A histidine on a strand, with hydrophobic residues and loops nearby, marks the binding site on this target, an excisionase-family DNA binding domain from Enterobacterales.

Target sequence: MIETKERDDDLLTMKEVEKLVTLKKSTIYEMIKRKEFPSQHKIGVRAARWLRREINEWKQQRTAS

Starting nanobody, numbered sequentially along the chain: QWQLVESGGGLVQAGGSLRLSCTASGFTVSTVNNGWYRQTAGNEREWVAFITRSGYPVYADSVKGRFTISRDNAKNTVYLQMNSLKPEDTAVYYCAAEDGTGPYETHWGQGTPVTVSS

Structure prediction before any mutation:
């Protein structure tokens, strides 16, 4: 069995982000505009990705209190 | 009023090293995401590396293990240390800054050419 470990430096697609945070694409982009969600990193002309480390930090802040 | 100025490019033999600098004015580098990109004639810009506001570096697969991005907040400068250079690393290198707190906006420097000869 080949196992891929989740790593802080993984670059996630929008679909992967939607799964991790249980939110729709449109909601995530609205939250980014309002500064309530980690913004994407541009790694190509039409290729945006999210850093797993930043998504995990965002999730922890929502549950920390 | 955001300005980014790259320096450190030049001609180097394959296997050699260069350190690129990107000095910012009009903003503080630790408040944004910073990155390095490169471009060859006739092609779109290719992402090379970024460093997050918290200082976490991330690299493209093609440069992992050879390039290191870093930041010196006191000098308001972002660096790209390029080791084990290959002819395919030949490009104009651009630094970029992205405000990760609002509407997407990227600020670019003018670029610094790097030529790696075989």

All structures and effects described here came from computational prediction, not measurement.

At the start, binder Asn33 and Phe50 lay against that histidine, His41. Binder Trp47, Phe50 and Val58 shared a hydrophobic patch formed by target Leu11, Ile43 and Leu51.

## V58L

Introduced into the starting binder, V58L was a large setback for predicted binding. The CDR2 valine had rested against target Leu11 and Leu51, whereas the leucine variant could not be placed reliably on the target. Leucine is also hydrophobic but reaches farther, so space may have been limiting.

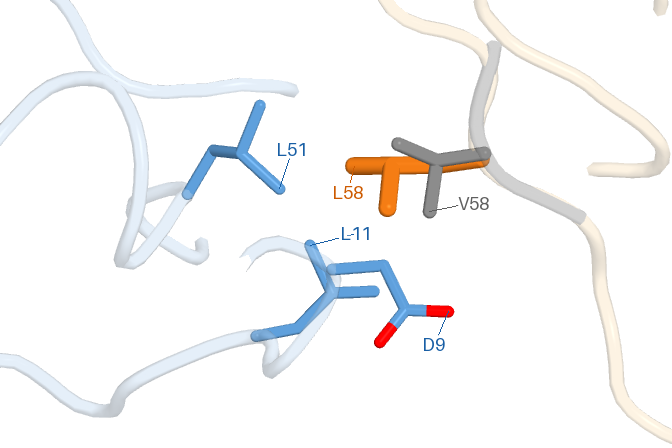
V58L laid onto the earlier pose, with the old side chain gray, the new one orange, and target Asp9, Leu11 and Leu51 blue. Throughout, dashed lines are the polar contacts of just the one model drawn; the discussion ignores those that don't recur across predictions.

## T101Y

With T101Y, predicted affinity stayed about where it was. In CDR3, threonine had touched only target Lys35. Tyrosine also reached Glu36, Phe37, Pro38 and Trp58, and the loop's backbone formed hydrogen bonds to target Ser39, while binder Val58 lost target Leu11. The wider contact brought no clear gain, so the starting design remained the current lead.

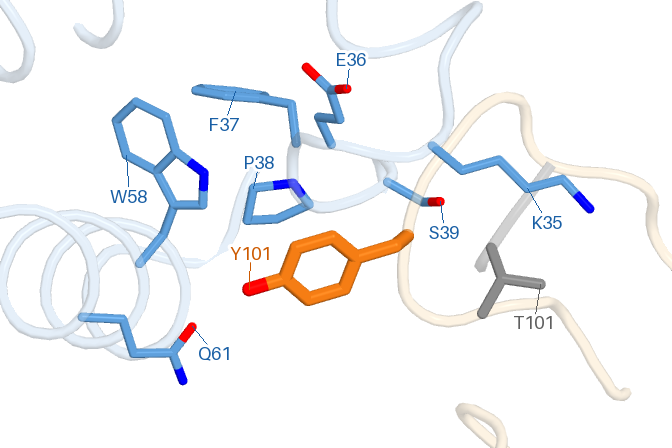
T101Y beside target Lys35 through Ser39, Trp58 and Gln61.

## N33Y+S54E

Swapped into the current lead, N33Y+S54E severely impaired modelled binding. Asn33 in CDR1 had contacted target His41, and Ser54 in CDR2 had grazed target Arg53. No dependable complex emerged afterwards. Tyrosine may have crowded the histidine, but the two effects could not be separated.

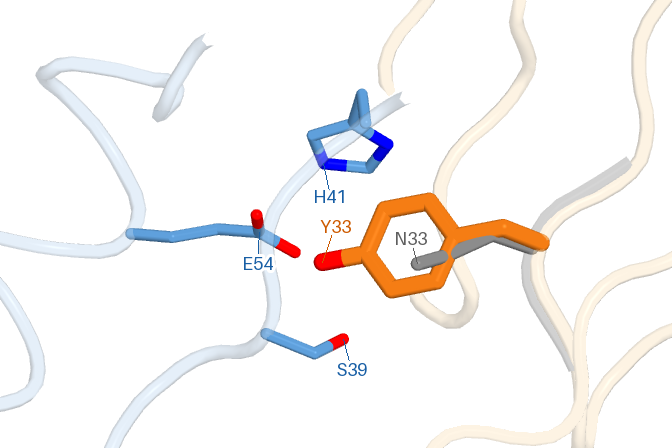
N33Y laid onto the earlier pose, near target Ser39, His41 and Glu54.

## G100A+T101F

The predicted binding verdict for G100A+T101F was an improvement. Binder residue 101 exchanged target Lys35 for Phe37 and Pro38, suitable partners for a nonpolar ring. Gly100 had only brushed target Ser39, but now the backbone of binder residues 99 to 101 hydrogen-bonded to it, and Gly102 paired with the backbone of target Phe37. A better-seated CDR3 was a plausible cause, though neither mutation could be credited alone. This variant became the current lead.

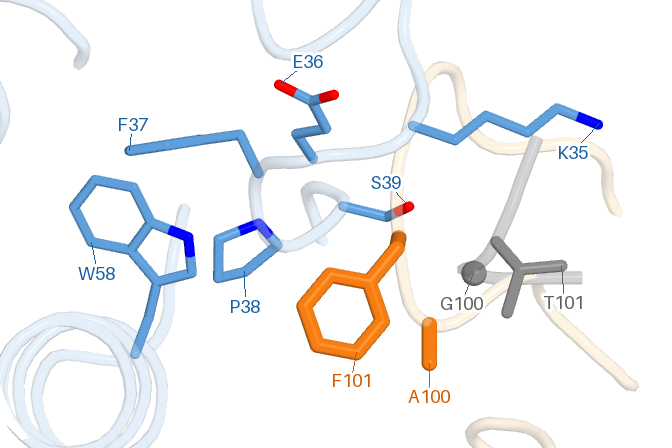
G100A+T101F with target Lys35 through Ser39 and Trp58.

## Y56D+T106D

With Y56D+T106D, affinity was expected to decrease sharply. Tyr56 in CDR2 had lain across target Asp8, Asp9, Leu51 and Arg53, while Thr106 in CDR3 had no lasting contact. The variant's position on the target was uncertain. Losing the ring and bringing a negative charge near two aspartates offered a likely explanation.

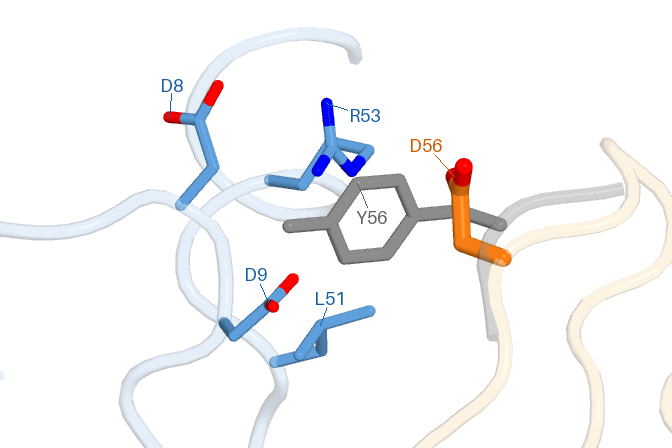
Y56D with target Asp8, Asp9, Leu51 and Arg53.

## Y104P

The Y104P variant looked like a better binder than the current lead in the prediction. The CDR3 tyrosine had touched target Gln40, Lys42 and Ala48, and proline kept only Lys42. The contacts therefore did not explain the gain, although proline's restricted backbone may have favored the bound shape of the loop. Y104P was carried forward.

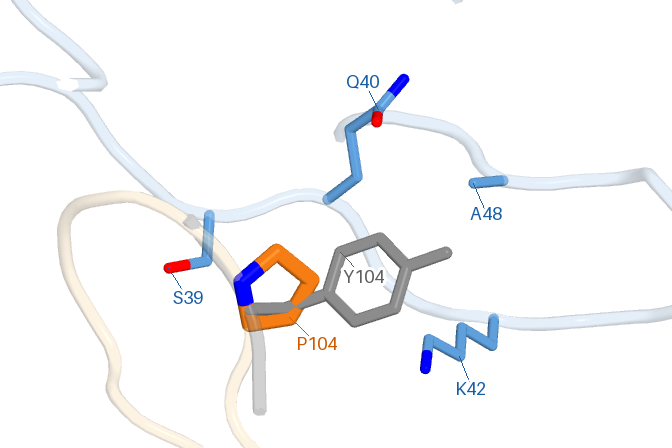
Y104P near target Ser39, Gln40, Lys42 and Ala48.

## T52Y+D99T

Introduced together, T52Y+D99T set predicted binding back. In CDR2, residue 52 extended its reach from target Glu54 to His41 and Leu51, and in CDR3, Thr99 added a hydrogen bond to target Ser39. However, binder Phe50 lost target Leu11 and Leu51, and binder Tyr37 lost its bond to the target Lys42 backbone. The new contacts may have displaced more useful ones.

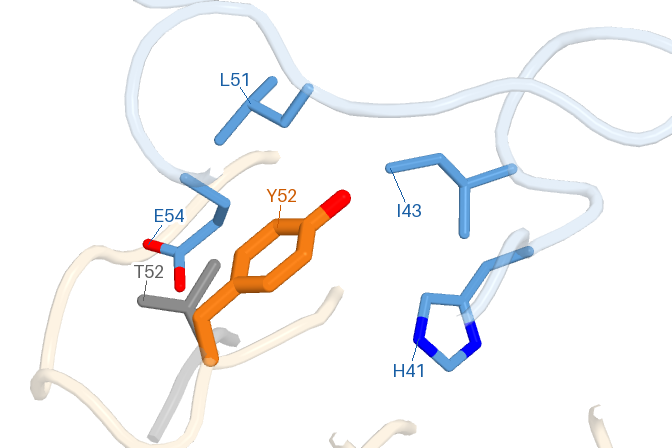
T52Y among target His41, Ile43, Leu51 and Glu54.

## E98W+D99S

With E98W+D99S, computed affinity rose greatly. Glu98 in CDR3 had scarcely reached target Lys42, whereas tryptophan lay against target His41 and hydrogen-bonded to it and to the Gln40 backbone. Ser99 kept the backbone bond to target Ser39. An indole offers both a broad face and a hydrogen-bond donor, which seemed to suit this spot, but removing two negative charges may also have helped. Both mutations entered the current lead.

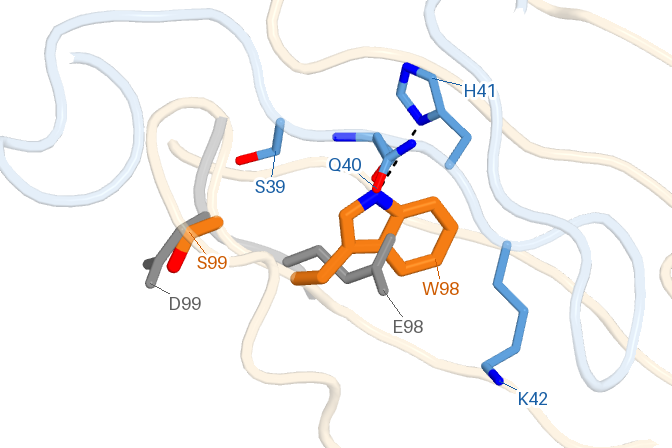
E98W+D99S beside target Ser39, Gln40, His41 and Lys42.

## A100L+P104H

Placed in the current lead, A100L+P104H strongly impaired predicted binding. Leu100 retained alanine's backbone bonds to target Ser39. His104, replacing a proline now only lightly in contact, bonded to the target Gln40 backbone and touched His41 and Lys42, while binder Tyr37 stopped packing against Lys42. These contacts hardly accounted for so large a loss, and giving up proline's rigidity may have contributed.

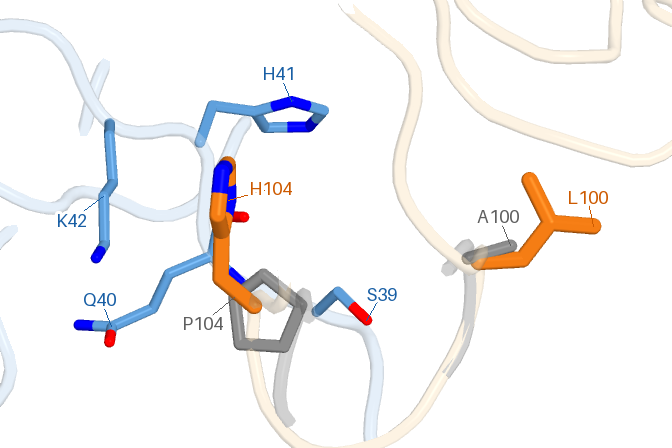
A100L+P104H with target Ser39 through Lys42.

## Y56R+F101I

For Y56R+F101I, the computed verdict was weaker binding. Arg56 formed a salt bridge with target Asp9, but gave up tyrosine's contact with Leu51 and sat near the like charge of target Arg53. Ile101 touched target Lys35 and Phe37 instead of Phe37 and Pro38. The salt bridge apparently could not offset repulsion and the loss of two aromatic rings.

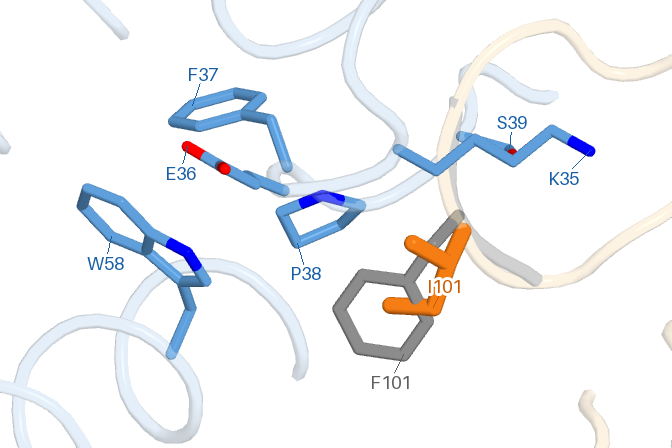
F101I beside target Lys35 through Ser39 and Trp58.

## R53S

After R53S in the binder, affinity was expected to stay put. Neither arginine nor serine at this CDR2 position made a persistent contact with the target, which fitted the neutral result. The mutation was not kept.

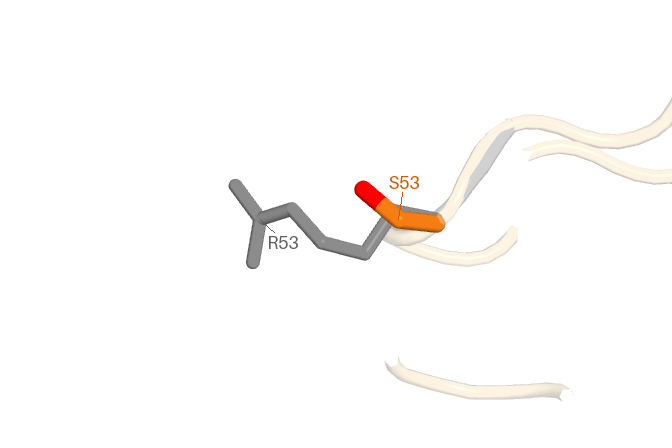
R53S, with no target residue close enough to be drawn.

## N33Y+V58F

As modelled, N33Y+V58F looked like a far worse binder than the current lead. Binder Asn33 had met target His41, and Val58 had met target Asp9 and Leu51. With aromatic rings at both positions, no convincing bound arrangement was found. Crowding would fit this result and the earlier enlargements at each site.

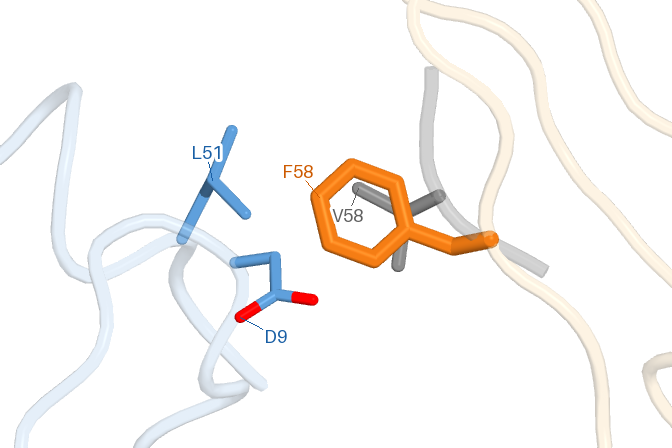
V58F near target Asp9 and Leu51.

## Y56L+S99G

Brought into this binder, Y56L+S99G was a setback for predicted binding. Leu56 kept tyrosine's target partners, Asp9, Leu51 and Arg53, and added Asp8, while Gly99 preserved the backbone bond to target Ser39. Packing was lost between binder Val58 and target Asp9, and between binder Tyr37 and target Lys42. Leucine may have fitted less well than a flat ring, or glycine may have loosened CDR3.

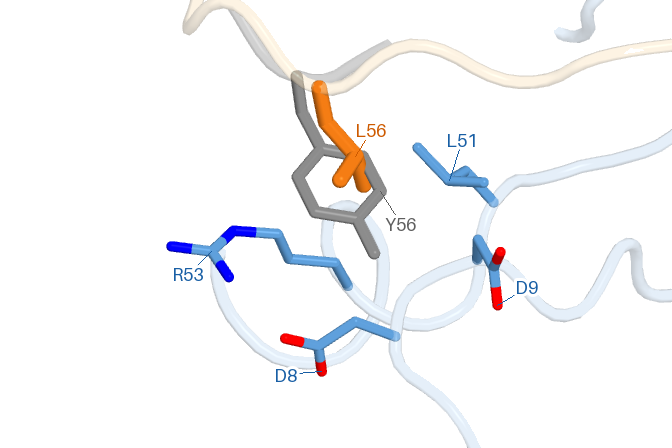
Y56L among target Asp8, Asp9, Leu51 and Arg53.

## F101Y+P104Y

With F101Y+P104Y, modelled affinity fell. Tyr101 made the same contacts as phenylalanine, with target Phe37, Pro38 and Ser39. Tyr104 rested on target Gln40 and Lys42, where proline had merely skimmed Ser39 and Gln40. The contacts gave no clear reason for the drop, but it agreed with the earlier advantage of proline over tyrosine.

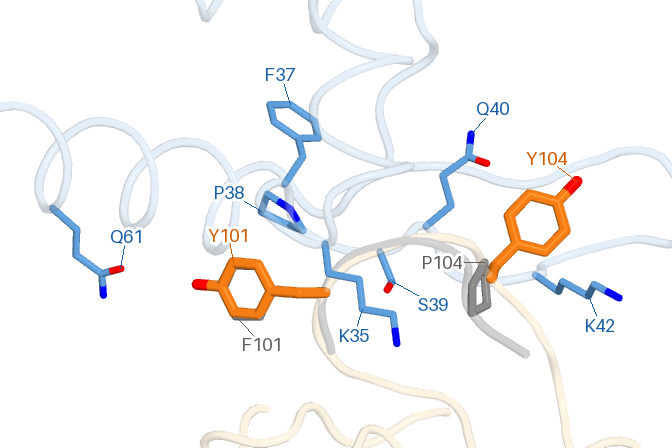
F101Y+P104Y with target residues including Phe37, Pro38, Gln40 and Lys42.

## V58W+P103A

Swapped into the current lead, V58W+P103A badly impaired computed binding. Binder Trp58 added target Leu11 to valine's contacts with Asp9 and Leu51, but binder Trp47 and Phe50 both lost Leu11. In CDR3, Ala103 hardly reached target Ile32, against which proline had packed. The bulky indole may have displaced its neighbors, and the loop may also have missed its proline.

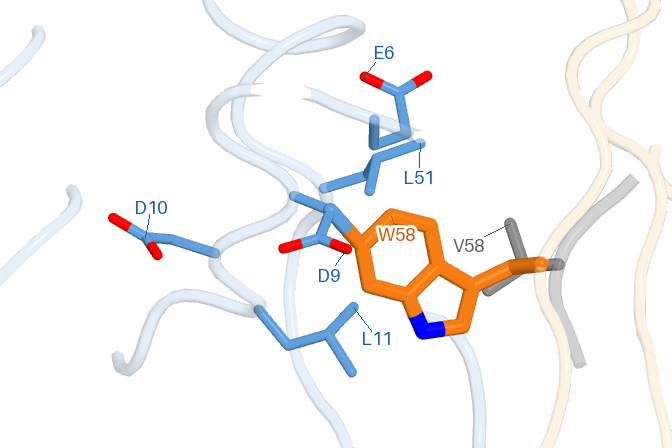
V58W with target Glu6, Asp9, Asp10, Leu11 and Leu51.

## N33Y+F50Y

The predicted verdict on N33Y+F50Y was much weaker binding. Both original residues had touched target His41, and Phe50 in CDR2 had also covered target Leu11 and Leu51. The variant had no trustworthy placement. A hydroxyl in that hydrophobic patch could be costly, but every variant containing N33Y fared this poorly, so the effect of F50Y remained unknown.

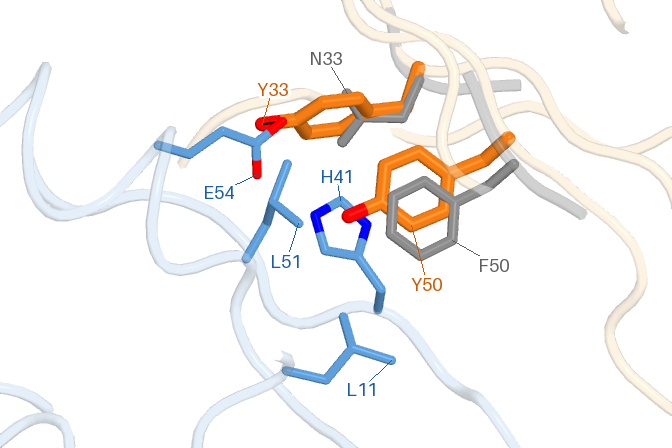
N33Y+F50Y near target Leu11, His41, Leu51 and Glu54.

## What the predictions favored

The best design overall was the E98W+D99S variant, which carried E98W+D99S+G100A+T101F+Y104P relative to the start. It had a confidently modelled interface and was predicted to bind far better than the starting nanobody.

Final sequence: QWQLVESGGGLVQAGGSLRLSCTASGFTVSTVNNGWYRQTAGNEREWVAFITRSGYPVYADSVKGRFTISRDNAKNTVYLQMNSLKPEDTAVYYCAAWSAFGPPETHWGQGTPVTVSS

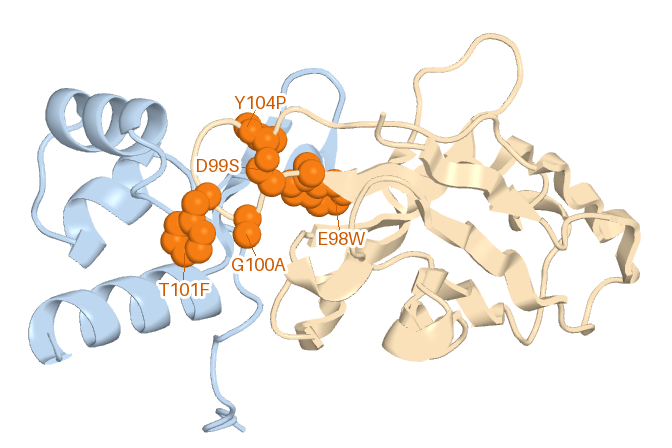
The whole final complex, with the target pale blue, the binder pale orange and side chains that differ from the start as orange spheres.

The predictions favored leaving the binder's cover of target Leu11, Ile43 and Leu51 intact, with aromatic Trp47 and Phe50 and a compact Val58. They also favored a small Asn33 beside target His41, and Tyr56 spanning target Asp9, Leu51 and Arg53. In the framework, Tyr37 and Trp108 met target Lys42 and Glu44 met target Val45, although these positions, like Trp47, were never varied.

All the gains came in CDR3. The preferred loop placed a large aromatic donor, Trp98, at target Gln40 and His41, followed by small Ser99 and Ala100, whose backbones bonded to target Ser39. A nonpolar ring, Phe101, lay on target Phe37 and Pro38, Pro103 touched target Ile32, and Pro104 probably steadied the loop.

The predictions disfavored variants with larger side chains at binder positions 33, 52 or 58, a charged or aliphatic replacement for Tyr56, or the loss of either CDR3 proline, although most of that evidence came from paired mutations. Extra contacts alone were a poor guide, especially when existing hydrophobic packing was lost alongside them.